Interviewer: The target is a response regulator receiver protein from Pseudomonadota.

Target sequence: MSKVQSILIVDDDEHCIELLRLALNAAGAVSILAETESEIAANHIMSNPIDLVVLDIKMPKVNGFDVLKQLRGEGDKTPVIMLSGSSYQQDIDRAYQLGCNSYFEKPGSLDDYRKFATCLVEYWSTGYVPIGA

Starting binder: PSLDEFVAMGNRLAAEADKLLAEIRATGDPDSEENRDRVMKMRIRVFVLIYRMEIAAAKAGPELRRRFEKAIGEFKEVFRRKGLYN

This is the structural model for those sequences.
Amino acid sequence: MSKVQSILIVDDDEHCIELLRLALNAAGAVSILAETESEIAANHIMSNPIDLVVLDIKMPKVNGFDVLKQLRGEGDKTPVIMLSGSSYQQDIDRAYQLGCNSYFEKPGSLDDYRKFATCLVEYWSTGYVPIGA
Amino acid sequence: PSLDEFVAMGNRLAAEADKLLAEIRATGDPDSEENRDRVMKMRIRVFVLIYRMEIAAAKAGPELRRRFEKAIGEFKEVFRRKGLYN
Repeated sequence: MSKVQSILIVDDDEHCIELLRLALNAAGAVSILAETESEIAANHIMSNPIDLVVLDIKMPKVNGFDVLKQLRGEGDKTPVIMLSGSSYQQDIDRAYQLGCNSYFEKPGSLDDYRKFATCLVEYWSTGYVPIGA
Repeated sequence: PSLDEFVAMGNRLAAEADKLLAEIRATGDPDSEENRDRVMKMRIRVFVLIYRMEIAAAKAGPELRRRFEKAIGEFKEVFRRKGLYN
């Protein structure tokens, strides 16, 4: 296992990507990558040394549930944190059934985005993740 | 961006926000999942503006920083009144 070196943000909204980049950079993240095209997101994850994925659910064509399902169907174990505008229990249950590691509602304030990013970087930087996801 | 450029961006964003909120009111279903998602996405754009201005302020000298902080406070209030900032 190794410490998190690279985080991939999968979200079709460029503004959400920018906000997360700003917050994660400020929290000390080493490498932040982005994927706006959900159709190729699973291949991006499997073909590159990605240590942690932050995955949006609501995306056109291929949604975050589809990406997660494809990823786990191929046996990939990369940690996936769902980040969703929804707190409906049905969505939470489905994400965990499909094999996400954690589910978070998108923060409702700028300060909470900062707290989310700090917690993410501190937890995953001091923890160990499976190698070879 | 300069302070003047950020202020222009903020004013444009405020106008876009007003248009969005008016469109949502006109739907007669402001609490639909679709309309809540539109509001959330607008809030994210507001957060990006404010955060970028705060980063720029932190890099500025004392006089320019004070001007940034005043502009930031004003935009926070503008967007707070619209329900787009805490």

Designer: Every structure and outcome here comes from computed predictions, not measurements.

Interviewer: Would the Y51->D + E74->Q variant outcompete the starting binder?

Designer: Plausibly yes, and it becomes the current lead. On binder helix 2, Y51 lay against target L22, A23, L110 and R114. Aspartate keeps L110 and forms a salt bridge with R114, which may outweigh the lost packing. Position 74, on helix 3, has no stable contact, but the mutations' effects can't be separated.

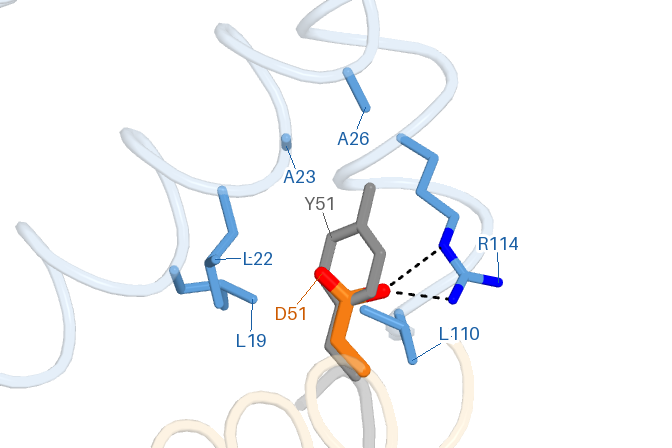
Y51->D near target L110 and R114, with the old side chain gray, the new one orange and target residues blue. In every panel, a dashed line is a polar contact in that particular model; some don't hold up in repeat predictions, and the text doesn't count them.

Interviewer: Is T27->S + D51->F + R67->K likely to make the binder stickier?

Designer: Yes, likely stickier, so this is now the current lead. F51 trades the salt bridge for packing against target L22, A23, A26, L110 and R114, and binder Y85 settles onto target L110. Positions 27 and 67 make no lasting contact, so I suspect the ring covering this largely nonpolar patch helps.

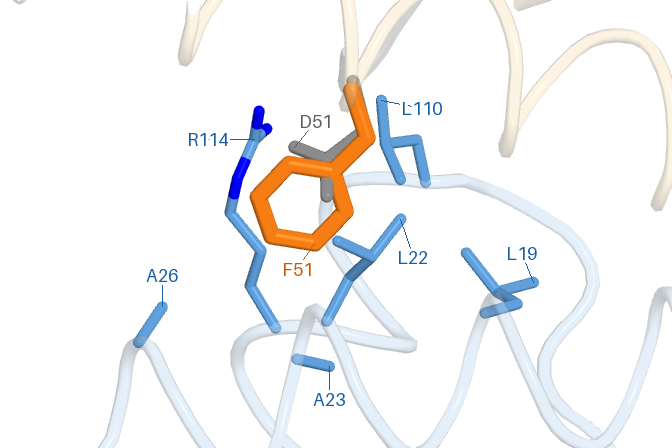
D51->F among target L22, A23, A26, L110 and R114.

Interviewer: What's the verdict on E33->L + E54->D + N86->L?

Designer: Unfavourable, with weaker predicted binding. D54 still pairs with target R114, but L33 drops the salt bridge to target K58, which binder D37 picks up. Loop residue 86 leaves target S109, and binder R43 loses its hydrogen bond to the target's G108 backbone.

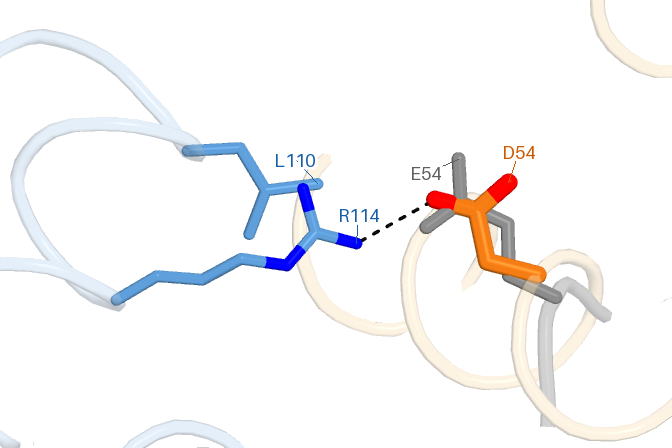
E54->D beside target L110 and R114.

Interviewer: Would swapping the current lead for E33->D + R45->H improve our hit?

Designer: No, it's a predicted setback. H45 stays against target H15 and adds a hydrogen bond. However, D33 only grazes target K58, perhaps being too short to hold glutamate's salt bridge.

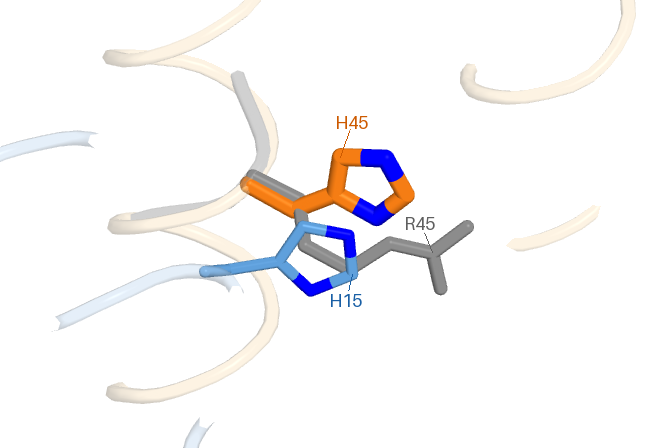
R45->H beside target H15.

Interviewer: Should I expect E33->D + F51->Y to boost binding?

Designer: No, expect a decline. D33 hydrogen-bonds to target Y88 instead of pairing with K58. Y51 loses target A26, and binder Y85 comes off target L110. The added hydroxyl may suit that patch poorly, though either mutation could be responsible.

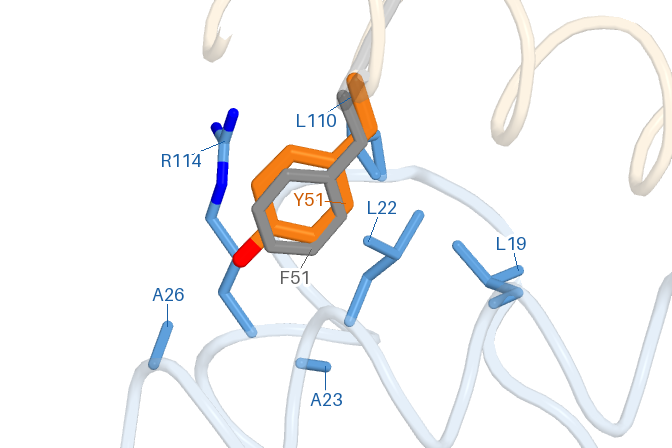
F51->Y near target L22, A23, A26 and L110.

Interviewer: Would E33->Q + M40->L + F51->L outcompete the current lead?

Designer: No, plausibly it would lose heavily. Uncharged Q33 cedes target K58 to binder D37, L40 lacks methionine's contact with target K106, and L51 gives up target A26 and R114. New packing on target L22 by binder R52 and I55 apparently can't compensate.

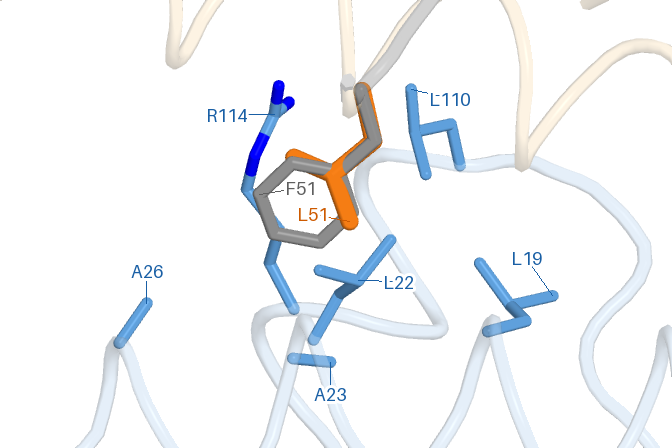
F51->L near target L22, A23, A26 and R114.

Interviewer: Is R43->L + R45->D + F51->M likely to make it stickier?

Designer: No, likely far less sticky. These replace the hydrogen bond donor to target G108, the arginine against target H15 and the ring over target L22. No reliable binding arrangement emerges, so I can't assign blame.

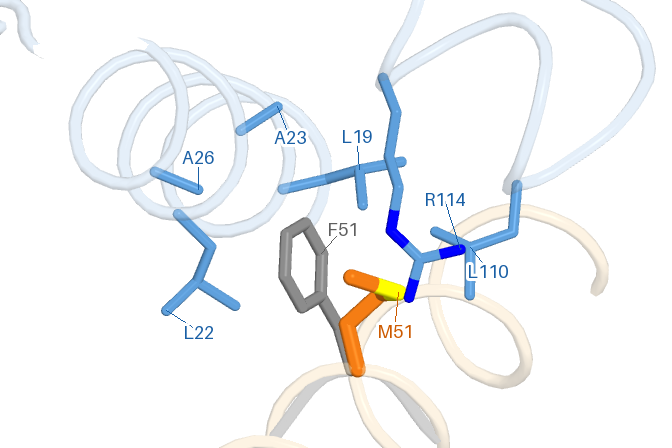
F51->M near target L22 and L110, overlaid on the current lead's pose.

Interviewer: What's the verdict on R45->P + Y85->S?

Designer: Very unfavourable, with much weaker predicted binding. P45 still touches target H15, but proline may distort helix 2, whose M40 and R43 lose target K106 and G108. In the binder's loop, the small S85 gives up target L110, and N86 leaves target S109.

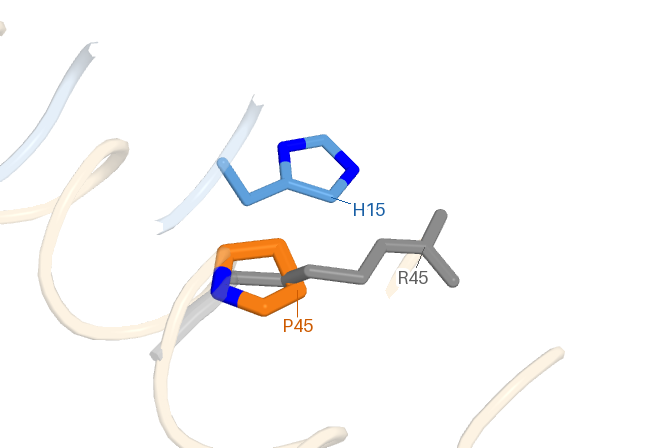
R45->P beside target H15.

Interviewer: Would switching to F47->I + F51->I improve our hit?

Designer: No, it's a large predicted setback. I47 keeps target L19, S109, L110 and Y113 but loses G108, while I51 holds only L22 and L110. Binder I50 and Y85 also leave target L110. Branched isoleucines probably fill this surface less well than flat rings.

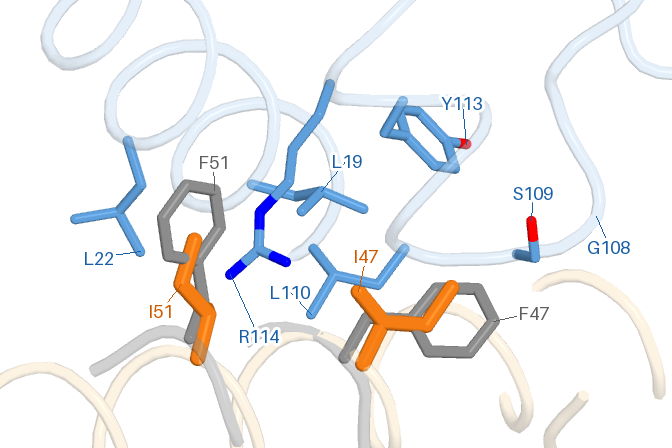
F47->I + F51->I near target L19, L22, L110 and Y113.

Interviewer: Should I expect R43->Q + F51->L to boost binding?

Designer: No, expect about the same, so the current lead stays. Q43 loses the bond to target G108, and L51 touches only target L22 and L110, while binder R52 gains packing on L22. The contacts don't explain the tie, but neither R43 nor F51 seems indispensable.

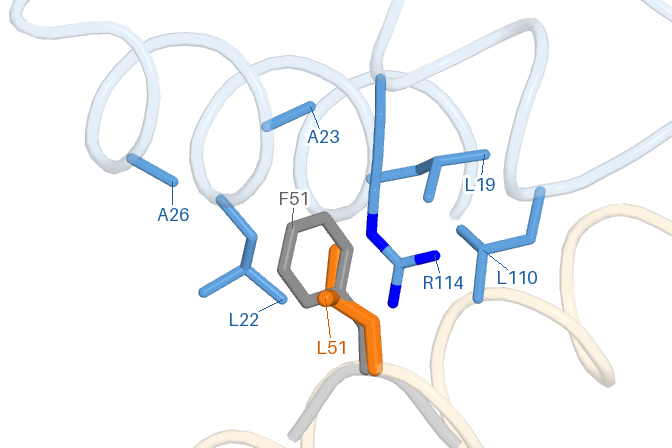
F51->L near target L22 and L110.

Interviewer: Would D37->Y + K41->S + I44->L outcompete the current lead?

Designer: No, plausibly it would lose by a wide margin. D37 and K41 only brushed target K58 and D13, whereas I44 nestled against target H15, C16 and L19. Isoleucine's shape may matter there, but this variant has no dependable placement to inspect.

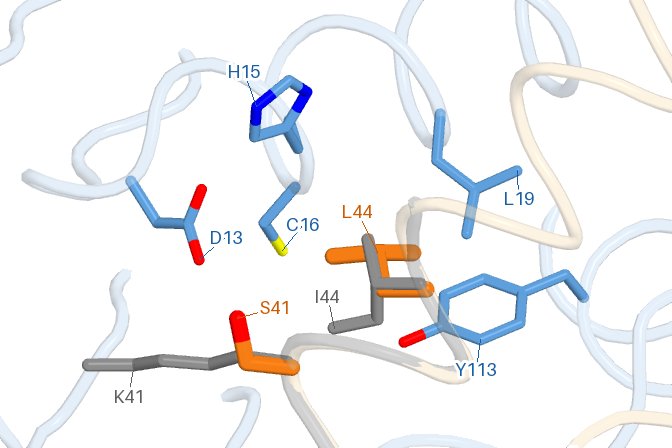
I44->L + K41->S near target D13, H15, C16 and L19, overlaid on the current lead's pose.

Interviewer: Is K41->A + R45->H likely to make it stickier?

Designer: No, likely much less sticky. Position 41 still skims target D13, and H45 still rests on target H15. Binder M40 loses target K106, while binder D37 gains a bridge to target K58. That hardly explains the drop, though removing positive charges near D13 might contribute.

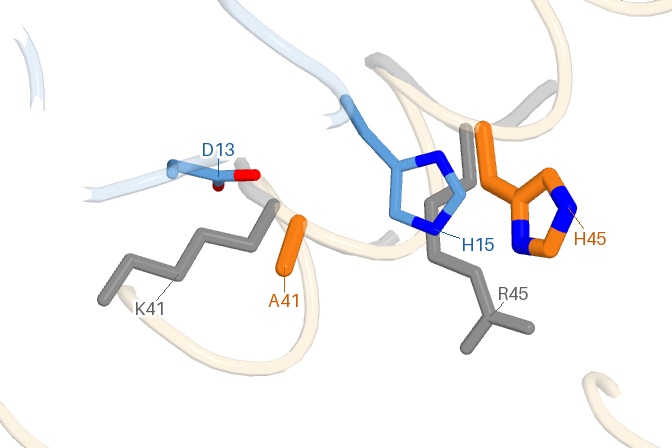
R45->H + K41->A beside target D13 and H15.

Interviewer: What's the verdict on D37->E + R45->Q?

Designer: Very unfavourable: predicted binding falls sharply. E37 loses aspartate's faint touch on target K58, Q45 stays against target H15, and the binder shifts position. Arginine may help set the orientation, but that isn't isolated.

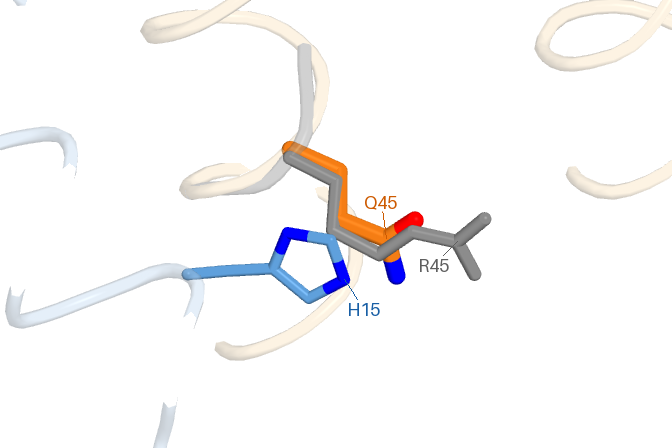
R45->Q beside target H15.

Interviewer: Would moving to F47->H + R52->G improve our hit?

Designer: No, it's a major predicted setback, with no trustworthy docking. Polar histidine replaces the ring seated among target L19, L110 and Y113. Glycine removes the salt bridge to target E18 and may loosen the helix.

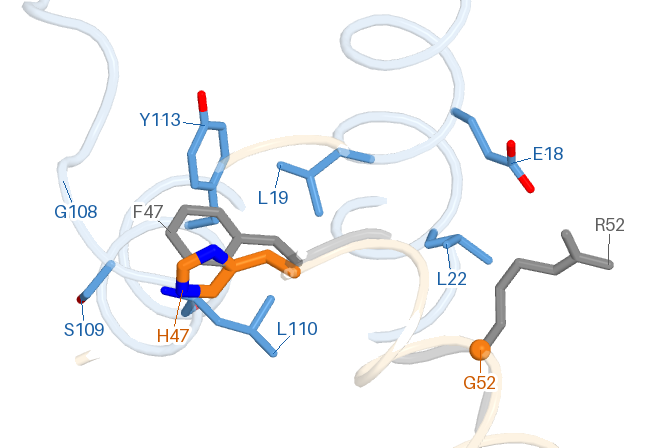
F47->H + R52->G near target E18, L19, L110 and Y113, overlaid on the current lead's pose.

Interviewer: Should I expect R45->L + F47->Y to boost binding?

Designer: No, expect a decline. L45 keeps target H15, and Y47 retains most of phenylalanine's packing while hydrogen-bonding to the target's G108 backbone. The contacts don't account for the loss; burying a hydroxyl or removing arginine's charge could be costly.

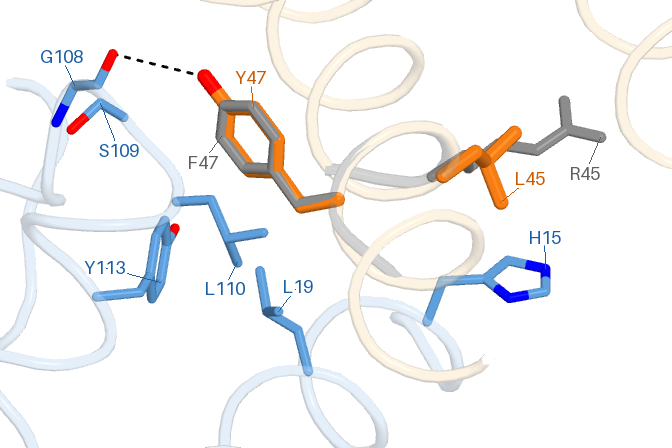
F47->Y + R45->L near target H15, L19, G108 and Y113.

Interviewer: Would E33->Q + K41->R outcompete the current lead?

Designer: No, plausibly it would lose. R41, like lysine, hardly reaches target D13. Q33 exchanges the salt bridge with target K58 for a hydrogen bond to Y88. Binder D37 takes over K58, apparently an imperfect substitute.

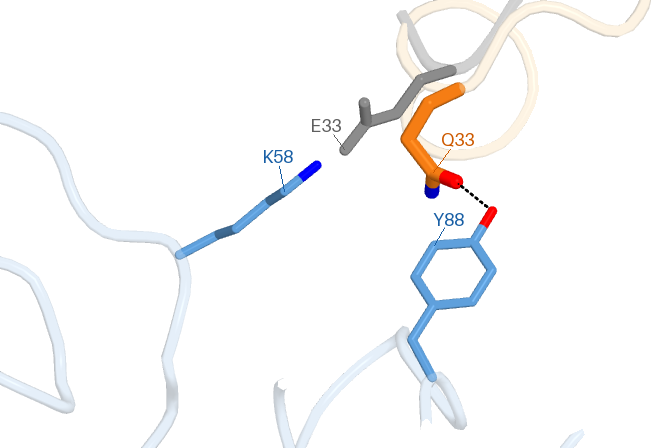
E33->Q near target K58 and Y88.

Interviewer: Is K41->L + F47->L + I55->F likely to make it stickier?

Designer: No, likely far less sticky, and the binder's position becomes uncertain. K41 and I55 were marginal contacts with target D13 and L22. F47 was central, between target L19 and Y113, so I suspect its loss without being able to single it out.

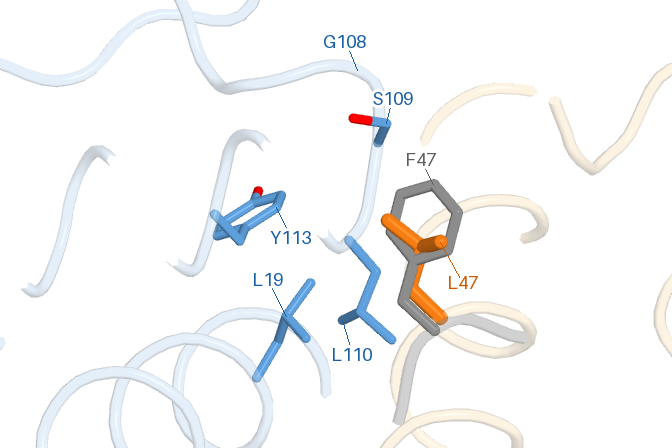
F47->L near target L19, L110 and Y113, overlaid on the current lead's pose.

Interviewer: What's the verdict on R45->P + F51->I + I55->F?

Designer: Strongly unfavourable, with much weaker predicted binding. F55 reaches target L22 and A26, but I51 gives up A23, A26 and R114. P45 keeps target H15, yet binder M40 again loses target K106, consistent with proline disturbing the helix.

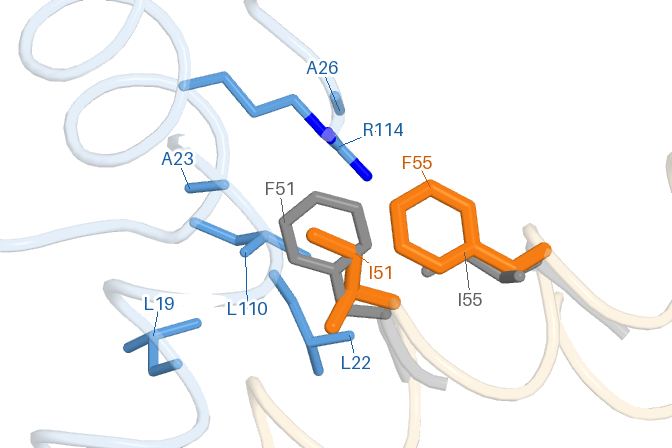
F51->I + I55->F near target L22, A23 and A26.

Interviewer: Would swapping in E33->A + R43->F + F51->K improve our hit?

Designer: No, it's a large predicted setback, without a credible bound arrangement. The side chains that paired with target K58 and G108 are gone, and K51 would put a positive charge on a greasy patch beside target R114. Any of these could hurt.

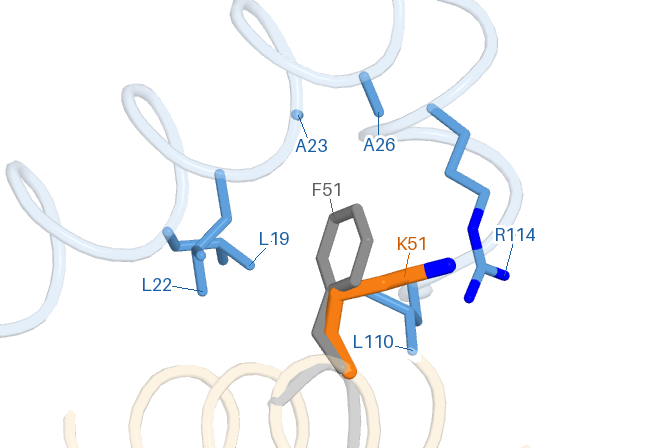
F51->K near target L22, L110 and R114, overlaid on the current lead's pose.

Interviewer: Which design comes out best?

Designer: The one from the second trial, carrying T27->S + Y51->F + R67->K + E74->Q. It has a confidently modelled interface and far better predicted binding than the start.

Its sequence is: PSLDEFVAMGNRLAAEADKLLAEIRASGDPDSEENRDRVMKMRIRVFVLIFRMEIAAAKAGPELRRKFEKAIGQFKEVFRRKGLYN

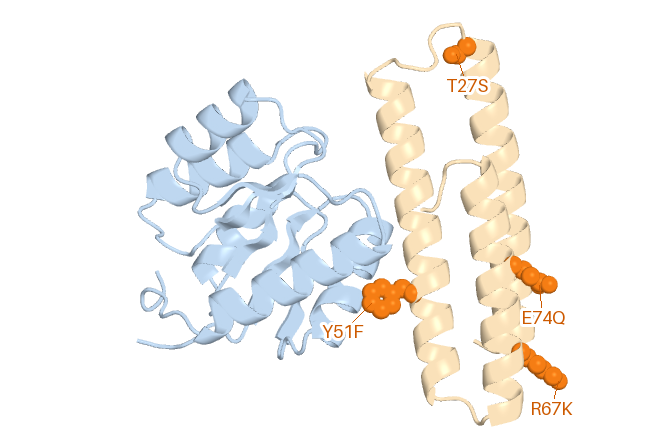
The whole final complex, target pale blue and binder pale orange, with side chains that differ from the start as orange spheres.

Interviewer: What does this target want from a binder?

Designer: The predictions favor a helix with a nonpolar face. Binder F47 sits among target L19, L110 and Y113, supported by binder I44, V48 and I50, with M40 on target K106 and the loop's Y85 and N86 on target L110 and S109. Phenylalanine is favored at binder position 51, over target L22, A23 and A26, though leucine tied in one combination.

Around that face, they favor complementary charges: binder E33 for target K58, binder R52 for target E18, and binder E54 for target R114. They also favor keeping binder R45 against target H15, while R43's backbone hydrogen bond seems more negotiable.

They argue against proline or glycine in this helix, and isoleucine or lysine at 51. Every variant altering binder E33, K41, R45 or F47 also fared worse, although mutations always came in groups, so each position's role remains an inference.